Researcher: We start with the target's surface: one face built from helix, strand and loop. The target is the DUF2794 domain-containing protein from Rhodobacter capsulatus, possibly one domain of it. The binder is an 80-residue minibinder.
Target sequence: MTLQPPTPFPGPAPAPAQVTFDRRELGAILAVYGRMVAMAEARDYALSFGREAAVFAILRRTMESPLYRLEKRPALRNRQGIYALIGAEGQVLKRGHELAPLLRVIERKLIRAVE
Starting binder: QEERLIDLDDEPVRARIERDGNRVRVSIEHDGREVTATFRISPDGDFTARLSDPSRIVFLLQNKGNGDYDIEAFLVPRPR

In silico complex, binder last:
């Protein structure tokens, strides 16, 4: 009997498309971000596109922890929804299948901050 | 160091692009001012943008996965 150690089978390398925000999603996000900037509640942003998620982070100041992170994870389409809004302390403020309800959470907090 | 046309909203503008390893710096002129964003392209997809005018323009860089990338820019809407 001939013993050969089995060669680990390397899977094919992934050929991932990056997860992105489309123009409609980005337009809605930028409208809220622009309002936050105009009200001096935000001064910078960060944008991350990865294999599993796209993230738009809204920052009060450059290089600070984000006030908000808007995440899009297509793999969650059949679960909690592809969008999540994450607050400054890493807590999930809202999840869903549509972006607009998450953006309304930010807008409501802006209204309260003014008056 | 390269130049290409990118879209600012729906209008082509000339962009200067400098790549240093996994970092890409993109510069355009808008309203007589230079606006620059710096991106980090990595397998984990973390991008960091630093803008000379982050209240006016957001850049979007998409890695196509074969050494190519697309760049778009958007005007930040102002309320008024």
């Amino acid at each position: 009997m001939t013993l050969q150690p089995p060669t680990p089978f390397p899977g094919p390398a992934p050929a991932p498309a990056q997860v992105t925000f489309d123009r409609r999603e980005l337009g809605a996000i930028l409208a809220v971000y622009g309002r936050m900037v105009a009200m001096a509640e935000a001064r910078d942003y960060a944008l991350s596109f990865g294999r599993e998620a796209a993230v738009f982070a809204i920052l009060r100041r450059t290089m600070e922890s984000p006030l908000y992170r808007l995440e899009k994870r297509p793999a969650l389409r059949n679960r909690q929804g592809i969008y999540a809004l994450i607050g400054a302390e890493g807590q999930v403020l809202k999840r869903g299948h549509e972006l607009a309800p998450l953006l309304r959470v930010i807008e409501r907090k802006l209204i309260r901050a003014v008056e | 160091q390269e130049e290409r046309l990118i879209d600012l909203d729906d209008e082509p503008v000339r962009a200067r692009i400098e790549r240093d390893g996994n970092r890409v710096r993109v510069s355009i002129e808008h309203d007589g001012r230079e606006v620059t964003a710096t991106f980090r392209i990595s397998p984990d997809g973390d991008f960091t943008a630093r803008l000379s005018d982050p209240s006016r323009i957001v850049f979007l860089l998409q890695n196509k996965g074969n050494g190519d990338y697309d760049i778009e820019a958007f005007l930040v809407p102002r309320p008024r």
What does the binder cover?

Modeller: It covers a greasy helical patch around the target's L26, L30, A31 and Y33, the strand running from R43 to F49, and loops near Q18, T20 and G50. The binder's F74 and P77 pack on the helices, its F47 and L60 pack on L47 and F49, and its D10 forms a salt bridge with R23. Everything here, structures and binding effects alike, is computed; nothing has been measured.

Researcher: The first candidate is L60Q, on the binder's strand 6. What happens when a greasy residue facing the target's L47 and F49 turns polar?

Modeller: Predicted affinity rises. L60 only packs on those two residues. Q60 keeps F49, adds T20 and F21, and its side chain hydrogen-bonds to the backbone of F21. Probably an amide suits this spot because it can pack and hydrogen-bond at once. Q60 joins the parent.

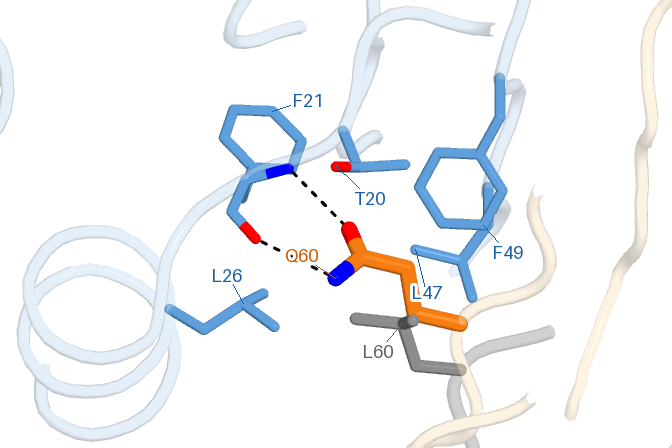
L60Q, with the old side chain in gray, the new one in orange and the target's T20, F21, L26, L47 and F49 in blue. The close-ups each come from a single predicted structure, whose polar contacts are dashed; only those that persist from model to model count as bonds in the text.

Researcher: Next come three mutations together: L51G on strand 5, then D53A and P54E in the loop after it. L51 packs on the target's Y45, D53 sits close to Y45, and P54 has no steady contact.

Modeller: This candidate scores above the parent. G51 gives up the packing on Y45 but keeps the backbone pairing with it. A53 gains backbone hydrogen bonds to Y33 and R43 and packs on Y33 and V37, while E54 still touches nothing steadily. A small, uncharged residue plausibly settles more easily at 53, though the three mutations can't be separated. All three are carried forward.

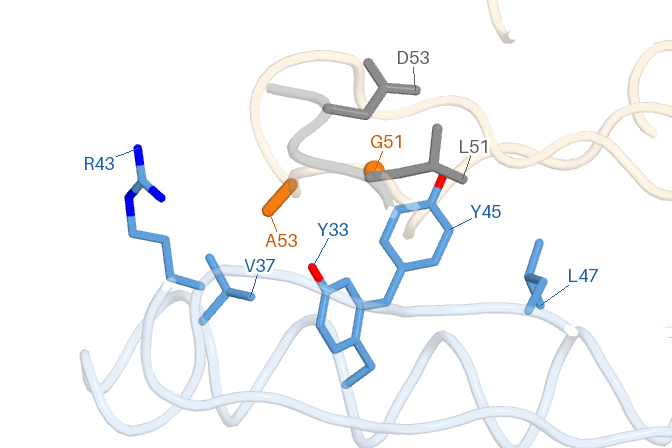
L51G and D53A, beside the target's Y33, V37, R43, Y45 and L47.

Researcher: D46T and Q62R come as a pair. On strand 5, D46 packs on the target's G50; on strand 6, Q62 packs on Q18 and T20 and hydrogen-bonds to the backbone of Q18.

Modeller: The predicted effect is positive. T46 still packs on G50. R62 trades the Q18 contacts for a hydrogen bond to T20, which it also packs on. Elsewhere, the binder's F74 gains L30 and its P79 loses G34. Those exchanges nearly balance, so the contacts don't really explain the gain. The parent now includes both.

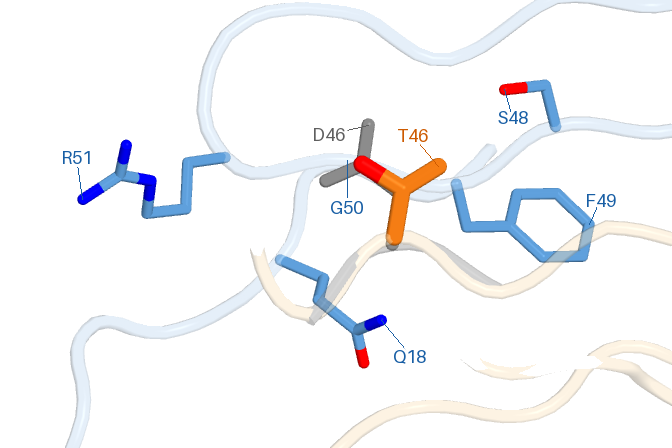
D46T, near the target's Q18, S48, F49, G50 and R51.

Researcher: Now F47R, Q60F and L61F. F47 packs on the target's Q18 and F49, Q60 holds the F21 backbone, and L61 makes only slight contact. Does more aromatic surface on strand 6 help?

Modeller: Predicted affinity falls, and the parent stands. F60 packs on L26, L47 and F49, and F61 packs on F49, but the hydrogen bond to F21 is gone. R47 keeps its backbone pairing with F49 and loses its side-chain packing. The lost polar contact may outweigh the added grease, though three mutations share the result.

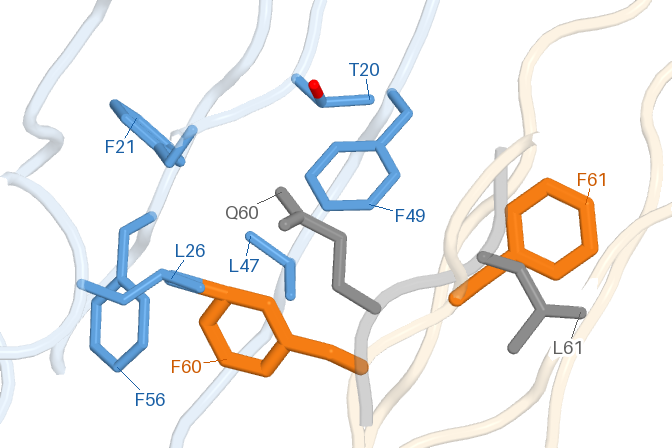
Q60F and L61F, with the target's T20, F21, L26, L47, F49 and F56.

Researcher: Another trio on the same strands: F47P, Q60L and R62Q. This puts leucine back at 60 and glutamine back at 62.

Modeller: It scores below the parent, which is kept. P47 drops to slight contact and loses the backbone pairing with F49. L60 packs on L47 and F49 without the bond to F21, and Q62 no longer hydrogen-bonds to T20. The binder also shifts on the target. Fewer polar contacts along this edge could account for the drop, but no single mutation can be blamed.

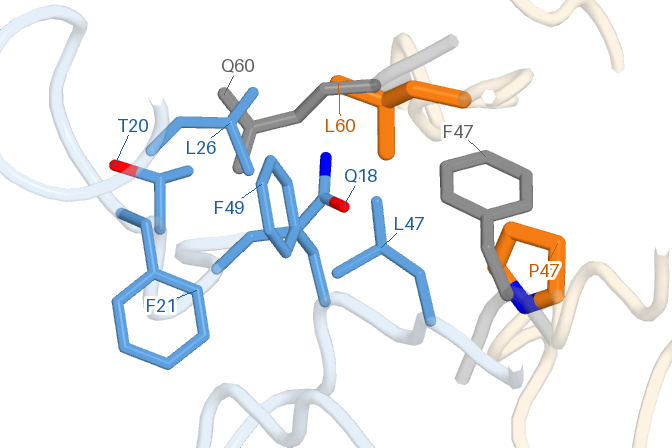
F47P and Q60L, around the target's Q18, T20, F21, L26, L47 and F49.

Researcher: S52V, V58Y and L75K move toward the helices. V58, on strand 6, packs on the target's L30, Y45 and L47, while S52 and L75 have only slight contacts.

Modeller: Predicted affinity falls steeply, so none is kept. Y58 actually gains packing on L26 and F56, and E54 picks up a salt bridge with R43. Against that, A53 loses its backbone hydrogen bond to Y33, F74 loses L30, and K75 has no steady contact. Tyrosine's extra bulk may disturb its neighbors, but the trio doesn't isolate it.

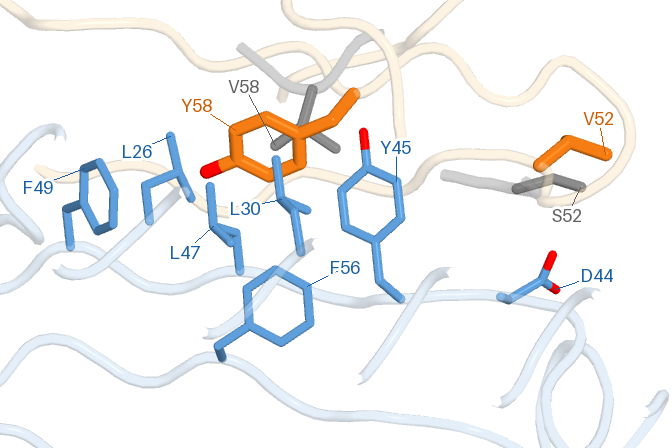
S52V and V58Y, next to the target's L26, L30, D44, Y45, L47, F49 and F56.

Researcher: A single mutation now: A37L, on strand 4. A37 has no steady contact with the target.

Modeller: The candidate scores above the parent. L37 only grazes the target's Y45 and L47. Meanwhile A53 swaps packing on Y33 for packing on R43, and I57 loses a backbone hydrogen bond to Y45. A larger greasy side chain plausibly suits a spot beside L47, though the new contact is slight. L37 enters the parent.

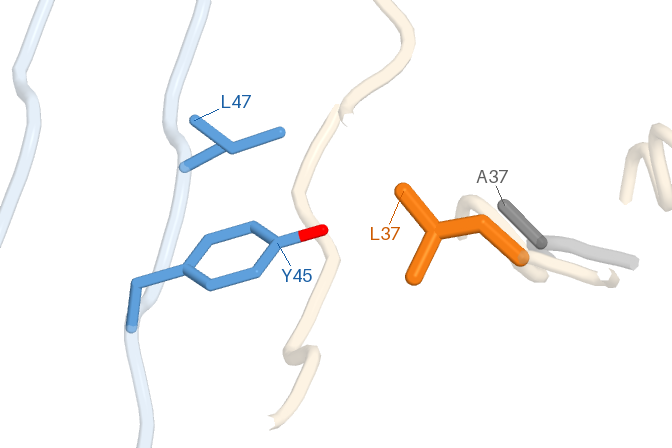
A37L, close to the target's Y45 and L47.

Researcher: What about D10A, A49T and L61H? D10 holds the salt bridge with the target's R23, A49 pairs through its backbone with L47, and L61 makes slight contact.

Modeller: The predicted effect is strongly negative, and the parent is unchanged. A10 cannot form the salt bridge. T49 keeps the backbone pairing, and H61 still only grazes the target. F39 also loses its packing on L47 and F49, and G45 its backbone hydrogen bond to Q18. Losing the charge pair with R23 is a likely contributor, but not an isolated one.

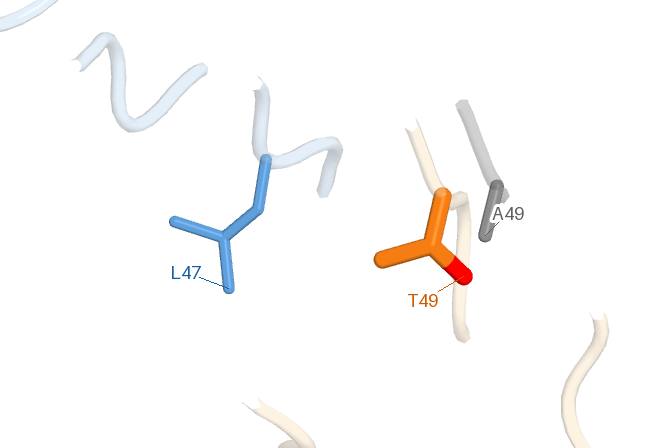
A49T, facing the target's L47.

Researcher: F47A, R62A and G67N trim two side chains at the edge and alter a loop residue that has no steady contact.

Modeller: Predicted affinity barely moves, and the parent stays. A47 loses the packing on Q18 and F49 but keeps the backbone pairing with F49. A62 loses the hydrogen bond to T20, N67 touches nothing steadily, and N63 gains packing on Q18. The contacts lost would suggest a penalty, and they don't explain why none appears.

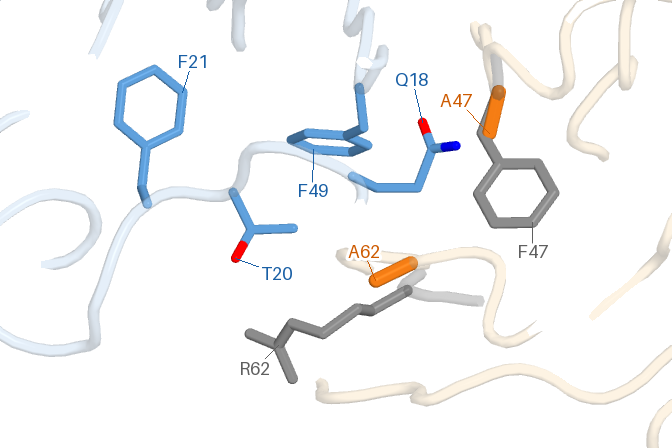
F47A and R62A, with the target's Q18, T20, F21 and F49.

Researcher: L61F appeared earlier in a group. Here it is alone, on strand 6.

Modeller: Alone, it scores below the parent, so L61 remains. F61 makes only slight contact with the target's T20 and F49. A53 loses its backbone hydrogen bond to Y33 and its packing on R43, though it regains packing on Y33. The larger ring may simply fit poorly here.

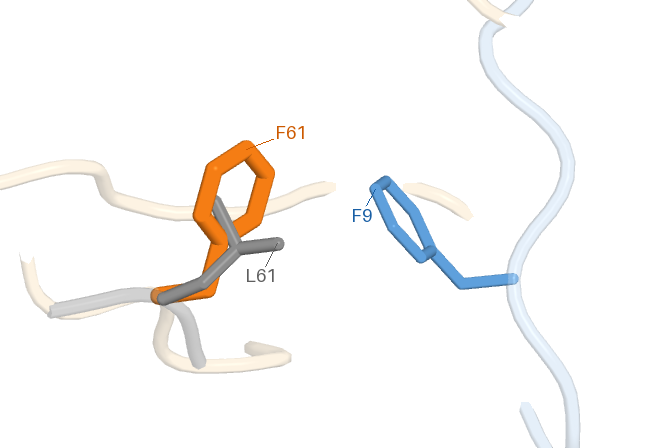
L61F, with the old binder laid onto the new pose and the target's F9 drawn.

Researcher: E11R reverses a charge on strand 2, where the side chain has no steady contact with the target.

Modeller: The prediction is essentially level with the parent, which is retained. R11 makes no steady contact either. I57 gains a backbone hydrogen bond to Y45 and P79 packs on G34, while A53 loses R43. With no partner in reach, the charge probably matters little.

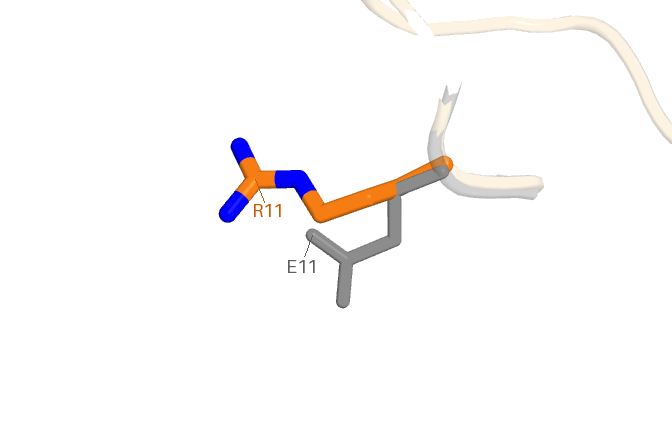
E11R, with no target residue close enough to be drawn.

Researcher: F47P returns, this time alone.

Modeller: No clear change in predicted affinity, and F47 stays. P47 still packs on F49 and keeps the backbone pairing with it; the packing on Q18 goes, as does G45's backbone hydrogen bond to Q18. The retained F49 contacts may be enough at this position.

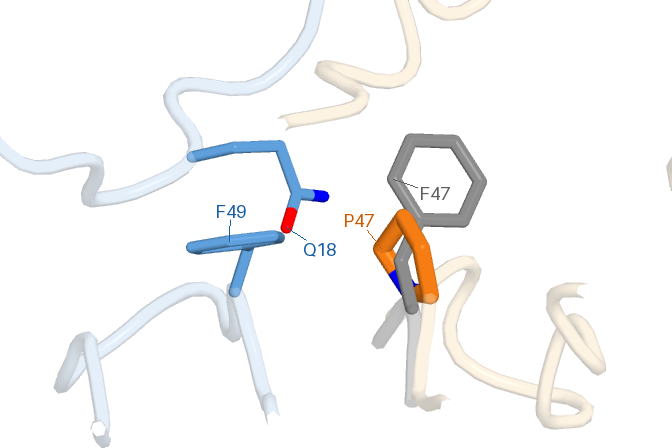
F47P, beside the target's Q18 and F49.

Researcher: L37G and F47M together: one removes the side chain at 37, the other puts a flexible greasy one at 47.

Modeller: The predicted effect is negative, and neither is adopted. G37 has no steady contact, and the neighboring F39 loses its packing on L47. M47 keeps the backbone pairing with F49 but not the packing on Q18 and F49. Glycine offers no greasy surface at 37, which may hurt, though M47 could share the blame.

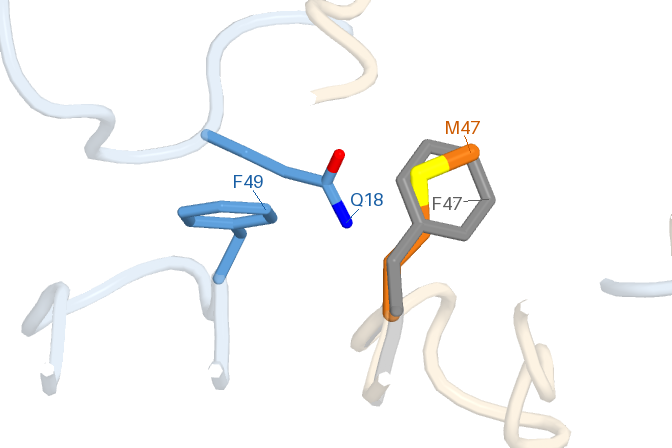
F47M, with the old binder laid onto the new pose and the target's Q18 and F49 drawn.

Researcher: D7S and A49P next. D7, on strand 1, sits near the target's R23, and A49 pairs with L47.

Modeller: Predicted affinity drops a long way, and the parent holds. P49 packs on L47 but loses the backbone pairing, S7 loses the slight contact with R23, and F39 no longer packs on L47 or F49. Proline has one fewer hydrogen-bonding group in its backbone, a plausible handicap here, though D7S is mixed in.

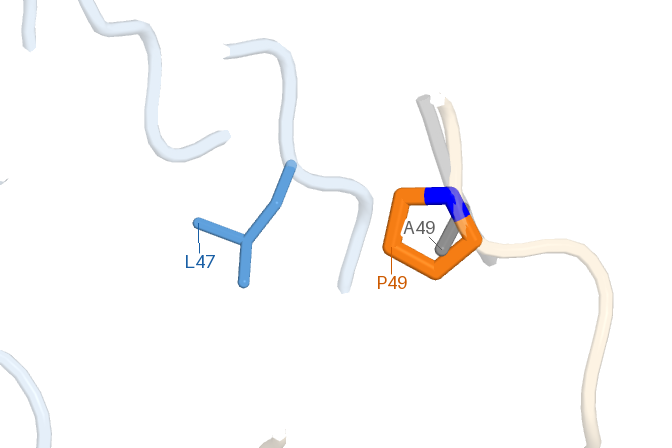
A49P, against the target's L47.

Researcher: I28L is a subtle swap on strand 3, away from the target.

Modeller: It scores about level with the parent, and I28 is kept. Neither side chain has a steady contact, and the two are alike in size and greasiness, so little change is unsurprising.

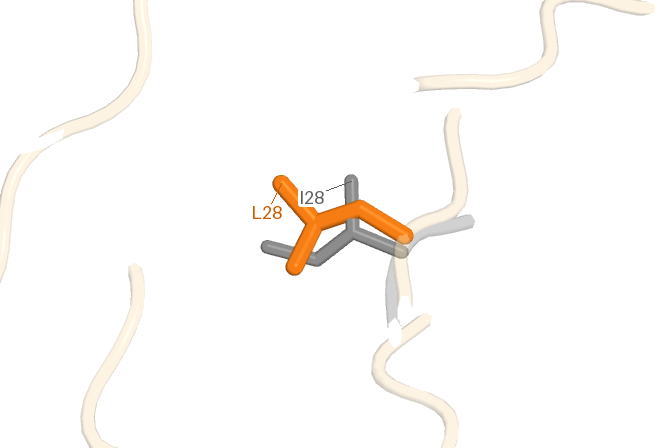
I28L, with no target residue close enough to be drawn.

Researcher: Finally, G51E puts a long, charged side chain where the parent has glycine, facing the target's Y45.

Modeller: Predicted affinity falls heavily, so G51 stays. E51 keeps the backbone pairing and even packs on Y45, but A53 loses its backbone hydrogen bond to Y33. A bulky charged group is probably a poor match for this tight, aromatic spot.

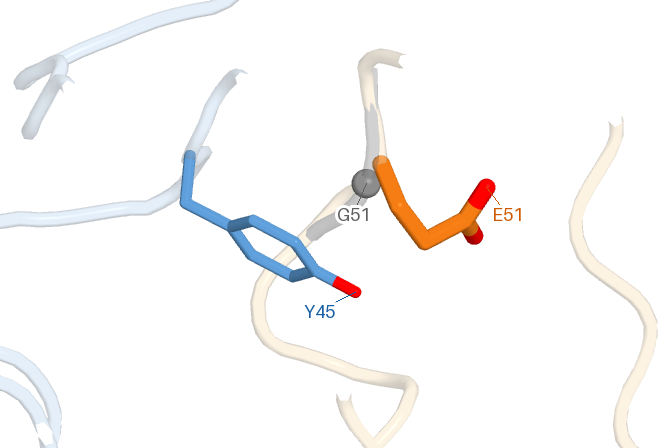
G51E, at the target's Y45.

Researcher: Which design ends up best?

Modeller: The parent that gained A37L. It carries A37L, D46T, L51G, D53A, P54E, L60Q and Q62R, and its predicted affinity is far above the starting design's.
Final binder: QEERLIDLDDEPVRARIERDGNRVRVSIEHDGREVTLTFRISPDGTFTARGSAESRIVFQLRNKGNGDYDIEAFLVPRPR

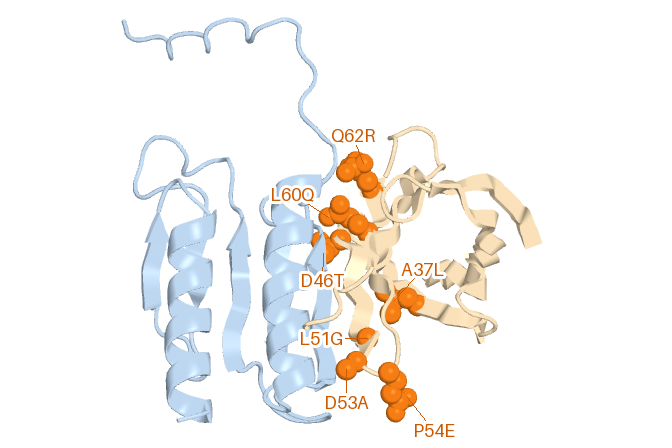
The whole final complex, with the target in pale blue, the binder in pale orange and the side chains that differ from the start as orange spheres.

Researcher: So what does this target want from a binder?

Modeller: The predictions favor a polar side chain at 60 that packs near F49 and hydrogen-bonds to F21's backbone; greasy replacements there came only in losing groups. They favor glycine at 51, where glutamate alone is costly, and leucine at 61 over phenylalanine. At 37, leucine beats alanine.

Other lessons are less certain. Strand 5 should keep its backbone pairing with the target's strand, so proline at 49 looks risky. An acid at 10 suits R23, and small alanine at 53 suits the Y33 and R43 region, but both were tested only in groups. Valine at 58, with F74 and P77, covers the greasy helices; tyrosine at 58 came with a steep loss in mixed company. Position 47 is forgiving: proline alone changes little. Positions 11 and 28, out of the target's reach, offer little to gain from the swaps tried.

Above all, more contact is not automatically better: several candidates add packing and still lose predicted affinity.